# Nanobody mutations against 6-carboxy-5,6,7,8-tetrahydropterin synthase

This site on bacterial 6-carboxy-5,6,7,8-tetrahydropterin synthase posed a problem of mixed chemistry. Hydrophobic and charged side chains lay together on one helix, with polar loops and an acidic tail nearby, so a binder had to cover nonpolar surface without leaving buried charges unpaired.

Target sequence: MSSVFEIYVQTHFSAAHALNGYPGDCARVHGHNWIIDVFVRCRKLDDIGIGIDFRDIKKSVKNVLKGLDHFNLNDLPVFQDMNPTSENIARFLYRELSLQLNSDTATVSKVKVSETPGAGAFYWEEDI

Starting nanobody (VHH): QVQLQESGGGLVQAGGSLRLSCTTSGFTFGYFIMSWFRQAPGEEREFVGEIETKDGKTRYADSVKGRFTISRDNAKNTFYLQMNSLKTEDTAVYYCARLRSLLGDRDSPDYYGPWGQGTQVTVSS

Backbone model:
């Protein structure tokens, strides 16, 4: 029986987006304070009982979010071929943060992106 | 400490084949996008191809499609460049590198690092 710990941090960024092809006001550029939850899985703790330092996760997340914060997301290269929906932002952040954080002891397990506190999208990938 | 080391370069006649290896350490190999670049004298580093080590998905520059194949062995923390039907234009120092960010152009060397030291491939006519 193996145990799993899952550690998370929450942060936010401010950015505009538009949903091309949407039949309503969201087809126009508008802004949100986006809420980001990043979940990191680990199976082992270090000698002082820490799986991964929250400060390290927060630093990596903040560095990635600098590339989105105060932009119109539609202008970013990653969103030239897709709408910057909560789902697509969550997939991008999951993959980007996996590059920054994943190690043999800790892996990004899922990312949640919310444009409002009451609604968001999770993204994760199944283990192979 | 992240380390990458290329090997397998050498002199080969046009039309021949060569297989390069990139052995890695200091990171969990199965969670990254790894790439081959090449640099001829006086030129900038040119994207050759990439592999997503988790699932083996590959992508290639148009100039090498159909001739070059990238594969990996996650148990050995190693990925490979199989070069077939070599041309004199393929003469270059070949580098392996790890993608640092998806925010930019994945064909640009600016978004890669750390790099290996390179291995020379020379294709004679």
């Amino acid at each position: 029986m193996s145990s799993v710990f899952e550690i998370y941090v929450q942060t936010h960024f401010s950015a505009a987006h538009a949903l091309n092809g949407y039949p309503g006001d969201c087809a126009r550029v508008h802004g949100h304070n986006w809420i980001i939850d990043v979940f990191v899985r680990c199976r082992k703790l270090d000698d002082i009982g820490i799986g991964i330092d929250f400060r390290d996760i927060k630093k990596s997340v903040k560095n990635v979010l600098k590339g989105l914060d105060h932009f119109n997301l539609n202008d970013l290269p990653v969103f030239q071929d897709m709408n910057p929906t909560s789902e697509n932002i969550a997939r991008f952040l999951y993959r980007e943060l996996s590059l920054q954080l994943n190690s043999d002891t800790a892996t990004v397990s899922k990312v949640k992106v919310s444009e409002t506190p009451g609604a968001g999208a999770f993204y994760w990938e199944e283990d192979i | 400490q992240v380390q990458l080391q290329e090997s397998g370069g050498g002199l080969v006649q046009a039309g021949g084949s060569l297989r390069l290896s990139c052995t890695t350490s200091g990171f969990t190999f199965g969670y990254f996008i790894m790439s081959w670049f090449r640099q001829a004298p006086g030129e900038e580093r040119e994207f050759v191809g990439e592999i997503e080590t988790k699932d083996g998905k590959t992508r290639y520059a148009d100039s090498v499609k159909g001739r070059f194949t990238i594969s990996r062995d996650n148990a050995k923390n190693t990925f490979y460049l199989q070069m077939n039907s070599l041309k004199t234009e393929d003469t270059a120092v070949y580098y392996c590198a790890r993608l640092r960010s998806l925010l930019g152009d994945r064909d640009s060397p600016d978004y890669y690092g750390p790099w290996g030291q390179g291995t020379q491939v020379t294709v004679s006519s």

All structures and effects on binding were computed with a model rather than measured. Residues were numbered sequentially along each chain, without an antibody numbering scheme, and belong to the binder unless marked as the target's. Each trial was compared with its parent, the best design up to that point.

## 1. S101->H and L102->N

The CDR3 mutations S101->H and L102->N were together predicted to be deleterious. In the parent, S101 hydrogen-bonded to target E96, while L102 lay against target F92, R95 and L99 and bonded to target E96 through its backbone. The variant could not be placed reliably. Losing either the small hydroxyl or the hydrophobic cover could have been responsible.

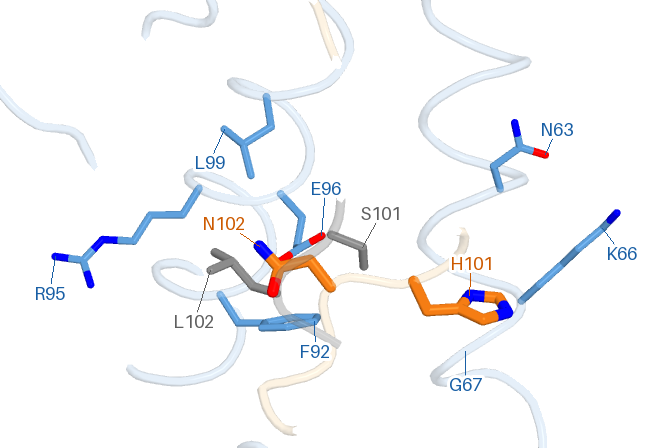
L102->N and S101->H near target F92, R95, E96 and L99, with old side chains in gray, new ones in orange and target residues in blue. Dashes in these pictures mark polar contacts in a single prediction; a bond that most other predictions lack is treated as absent in the text.

## 2. R100->T

With R100->T in CDR3, the nanobody was predicted to bind worse. R100 had made a backbone hydrogen bond to target Q100, and the variant had no dependable pose. Threonine has the same backbone groups, so that contact alone did not explain the result. Its branched side chain may have altered the loop's shape.

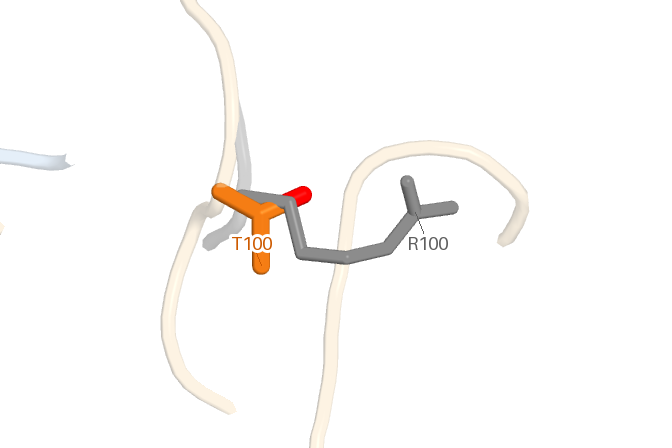
R100->T, with no target residue close enough to be drawn.

## 3. K54->W and S101->H

Combining K54->W in CDR2 with S101->H was predicted to destabilize the complex. K54 had formed a salt bridge with target E125 and rested on target I128, and S101 had bonded to target E96. Tryptophan cannot form that ion pair, and both replacements added bulk, but the new geometry was too uncertain to single out a cause.

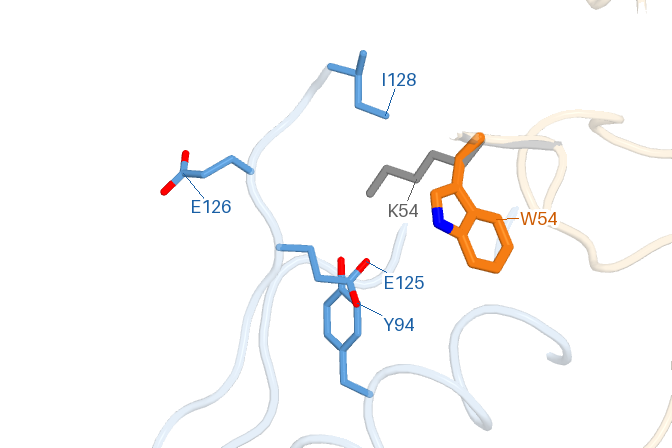
K54->W laid onto the parent's pose, near target Y94, E125, E126 and I128.

## 4. T28->L and S101->W

A variant carrying T28->L in CDR1 and S101->W was predicted to bind worse. T28 had contacted target S103 and hydrogen-bonded to the backbone of target D104. No clear binding mode emerged. Both mutations replaced a small, hydrogen-bonding side chain with a larger, more hydrophobic one, and tryptophan may have fitted poorly beside target E96.

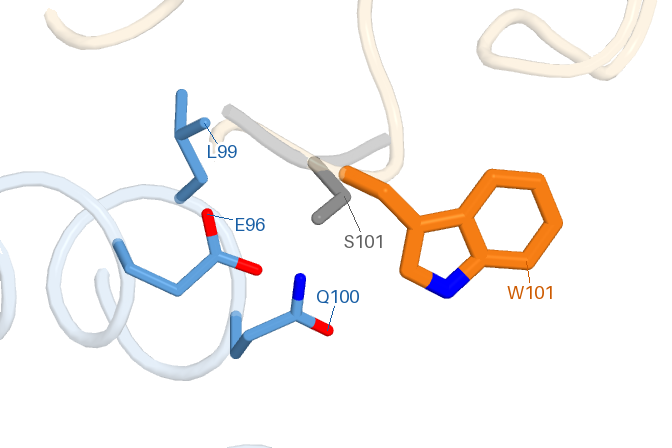
S101->W laid onto the parent's pose, near target E96, L99 and Q100.

## 5. Y31->T and D55->L

Y31->T in CDR1 and D55->L in CDR2 were jointly predicted to be deleterious. Y31 had packed against target N102 and T107, whereas D55 only grazed target I128. The new contacts could not be established. Threonine probably lacked the ring's reach, although the change at 55 may also have contributed.

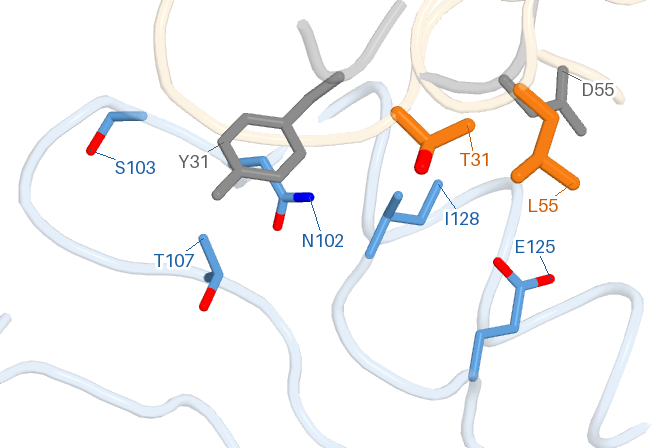
Y31->T and D55->L laid onto the parent's pose, near target N102, T107 and I128.

## 6. D55->T and R100->K

The pair D55->T and R100->K was predicted to destabilize the complex. The parent's light contact with target I128 and backbone bond to target Q100 gave way to an uncertain pose. Keeping a positive charge at 100 was not enough here, but lysine's effect could not be separated from the loss of aspartate.

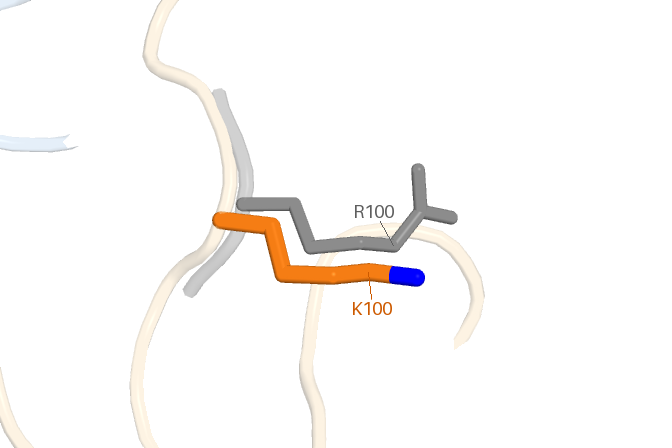
R100->K, with no target residue within drawing range.

## 7. Y111->W

Y111->W in CDR3 was predicted to be neutral and was not kept. Neither aromatic side chain made a lasting contact with the target, which probably explained why the larger ring mattered little.

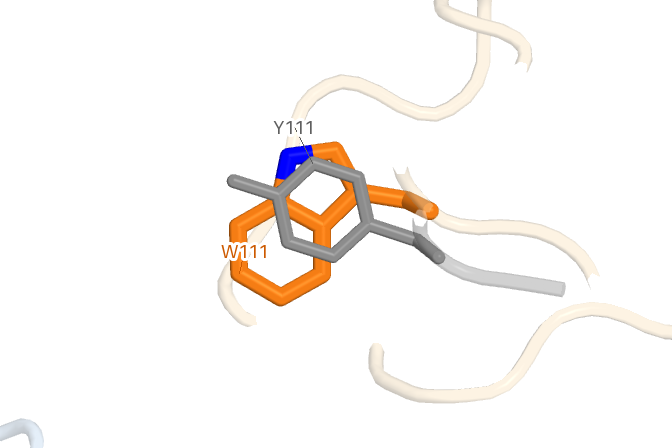
Y111->W, with no target residue near enough to show.

## 8. D55->V

On its own, D55->V was predicted to be deleterious, so the starting design remained the parent. The aspartate's marginal contact with target I128 did not explain this, and the valine variant could not be positioned with confidence. Leucine, threonine and valine here had all appeared in poorer designs, suggesting that aspartate supported CDR2 through its charge or conformational preferences.

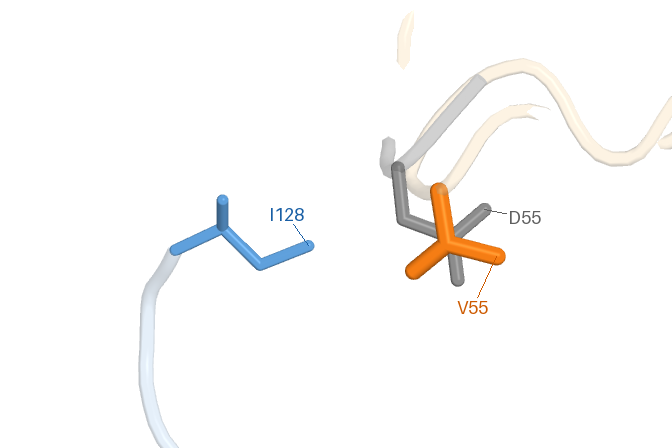
D55->V beside target I128.

## 9. I33->L and K54->G

With I33->L in CDR1 and K54->G in CDR2, the nanobody was predicted to bind far better, and it became the parent. Residue 33 brushed target L99 both before and after. G54 gave up the salt bridge to target E125 and only skimmed target I128.

The binder also shifted on the target. F29 gained a backbone hydrogen bond to target N102, while Y31 left that residue and packed against target R95 and L99. Removing the lysine may have let the tyrosine ring settle onto the helix, but neither mutation was tested alone, so the gain belonged to the pair.

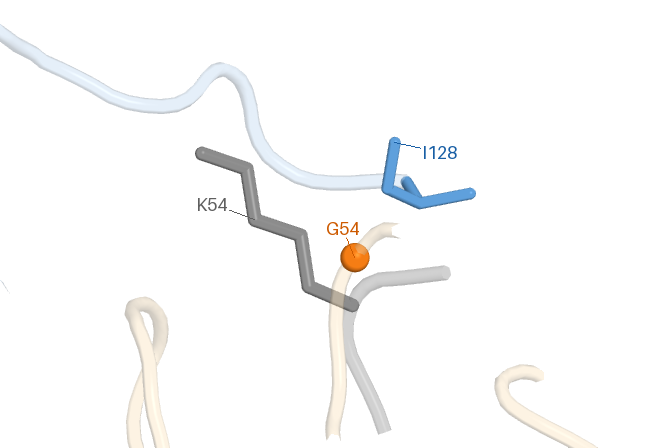
K54->G near target I128, with the old binder laid onto the new pose.

## 10. G30->N and G54->W

G30->N in CDR1 together with G54->W was predicted to be strongly deleterious. G30 had lightly touched target N102 and T107, as G54 had target I128, and the variant found no convincing pose. Glycine permits close approach and unusual backbone angles, so one or both positions may have had little room for these side chains.

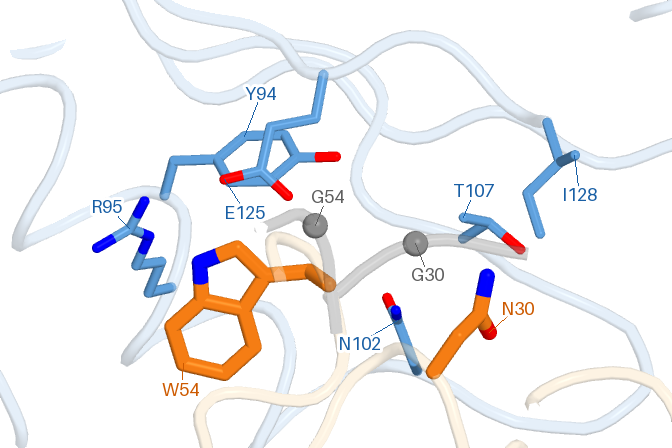
G54->W and G30->N near target Y94, N102, T107, E125 and I128.

## 11. G26->R and F32->T

The CDR1 mutations G26->R and F32->T were predicted to stabilize the complex, and both were carried forward. G26 had only grazed target S103 and D104. R26 packed against target D104, while T28 lost its packing there. T32, like the phenylalanine before it, made only slight contact with target L99. A positive side chain beside an aspartate plausibly helped, although no salt bridge was seen and neither mutation was isolated.

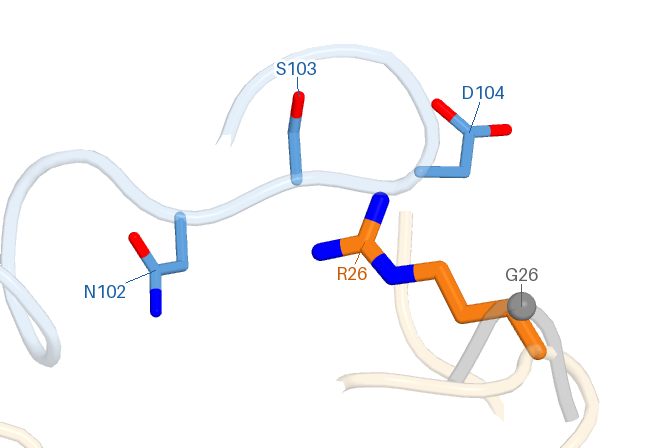
G26->R near target N102, S103 and D104.

## 12. G30->R and Y31->I

Introducing G30->R and Y31->I was predicted to destabilize the complex greatly. G30 had sat at the edge of target N102, T107 and D127, while Y31 lay against target R95, S98, L99 and E125. The variant's placement was unreliable. Isoleucine may have failed to replace the broad aromatic surface, or arginine may have crowded the loop.

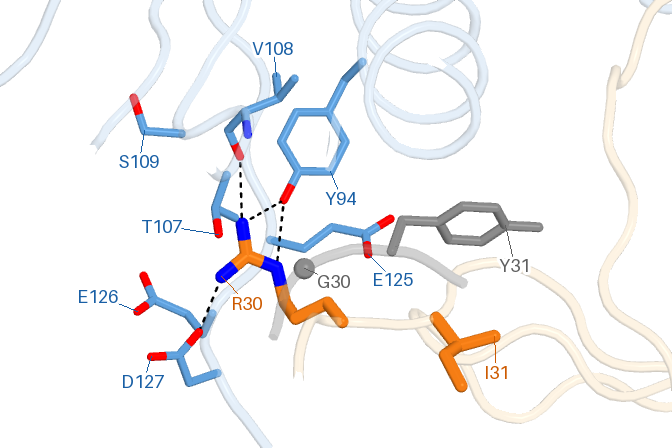
G30->R and Y31->I near target Y94, T107, E125 and D127.

## 13. T28->Q

The CDR1 mutation T28->Q was predicted to be neutral, and the parent was retained. Although T28 had bonded to the target in the starting design, it no longer held a steady contact, and glutamine made none either. The position's tolerance probably reflected this change in its role.

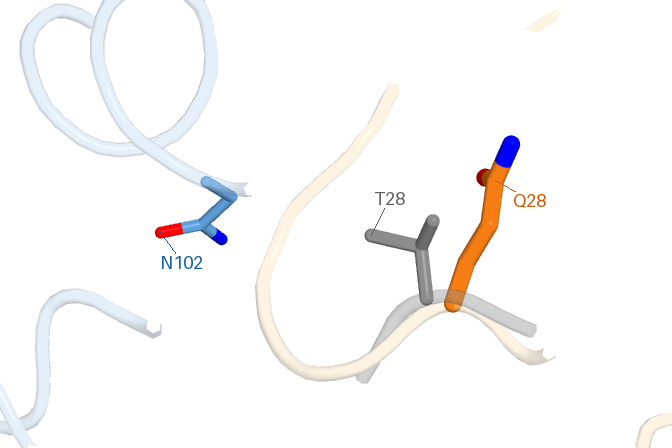
T28->Q near target N102.

## 14. L102->N

With L102->N alone, the nanobody was predicted to bind far worse. Asparagine kept the backbone hydrogen bond to target E96 but lost leucine's packing against target R95 and L99. The backbone bond from R100 to target Q100 also disappeared, and new packing of L103 against target E96 did not compensate. Because leucine and asparagine are similar in size, the result pointed to a need for nonpolar surface at 102.

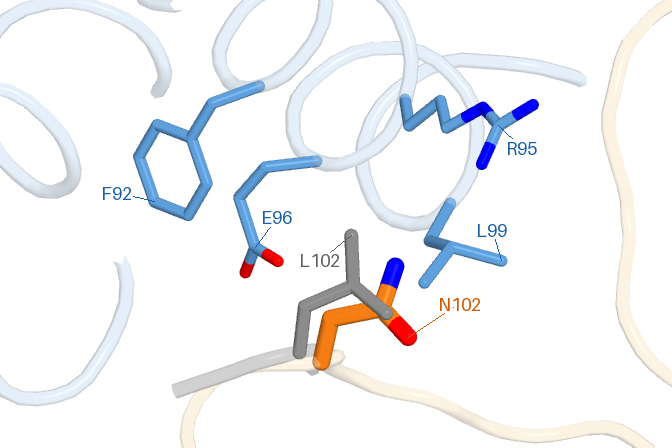
L102->N near target F92, R95, E96 and L99.

## 15. M34->I

M34->I in CDR1 was predicted to be beneficial and was kept. Neither residue steadily contacted the target, but framework residue K76 gained a hydrogen bond to the backbone of target D127. The effect was presumably indirect, perhaps through altered packing beneath CDR1.

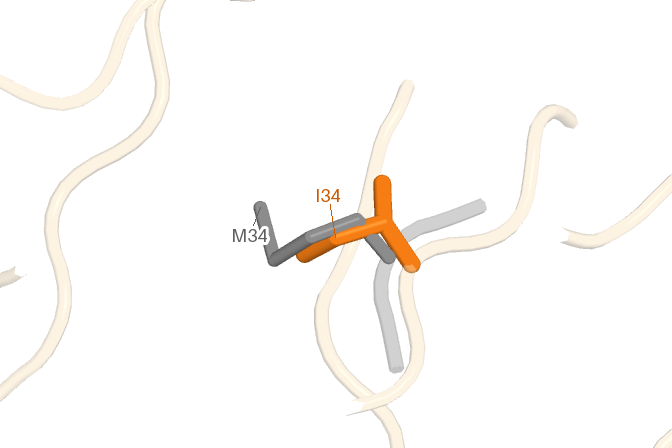
M34->I, with no target residue close enough to appear.

## 16. F29->M and S101->D

F29->M in CDR1 with S101->D in CDR3 was predicted to be strongly deleterious. F29 had packed against target S103, D104 and T107, whereas methionine barely reached target T107. At 101, the hydrogen bond to target E96 was replaced by two negative charges close together. Lost packing and repulsion probably both contributed, in unknown proportions.

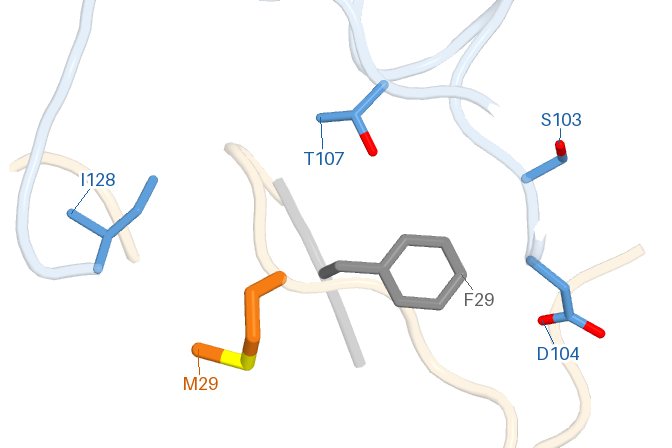
F29->M near target S103, D104, T107 and I128.

## The resulting design and what the target favored

The best design came from trial 15. It carried G26->R, F32->T, I33->L, M34->I and K54->G, had a confidently modelled interface, and was predicted to bind far better than the start.

Final sequence: QVQLQESGGGLVQAGGSLRLSCTTSRFTFGYTLISWFRQAPGEEREFVGEIETGDGKTRYADSVKGRFTISRDNAKNTFYLQMNSLKTEDTAVYYCARLRSLLGDRDSPDYYGPWGQGTQVTVSS

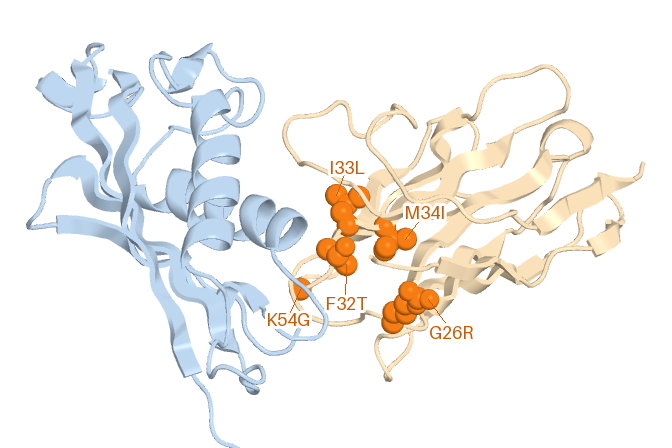
The whole final complex, with the target in pale blue, the binder in pale orange and side chains that differ from the start as orange spheres.

The predictions favored nonpolar cover over the target helix. L102 lay on target R95, E96 and L99, L103 on target F92, and binder L99 on target L99. Aromatic rings extended that cover, with Y31 against target R95, S98 and L99, and F29 against target S103, D104 and T107. Of these binder residues, only L102 was tested by a single mutation.

Polar partners surrounded this patch. The small S101 hydroxyl bonded to target E96, and the R100 backbone to target Q100. Among positions never mutated, E52 formed a salt bridge with target R95, while R98 and K76 bonded to the backbones of target L99 and D127, respectively.

At the margins, the predictions favored isoleucine at 34, aspartate at 55 and, on the evidence of paired mutations, glycines at 30 and 54 and arginine at 26. They disfavored a polar residue at 102 and threonine at 100, along with combinations that put bulk or negative charge at 101, enlarged 30, placed tryptophan at 54 or removed the ring at 29 or 31.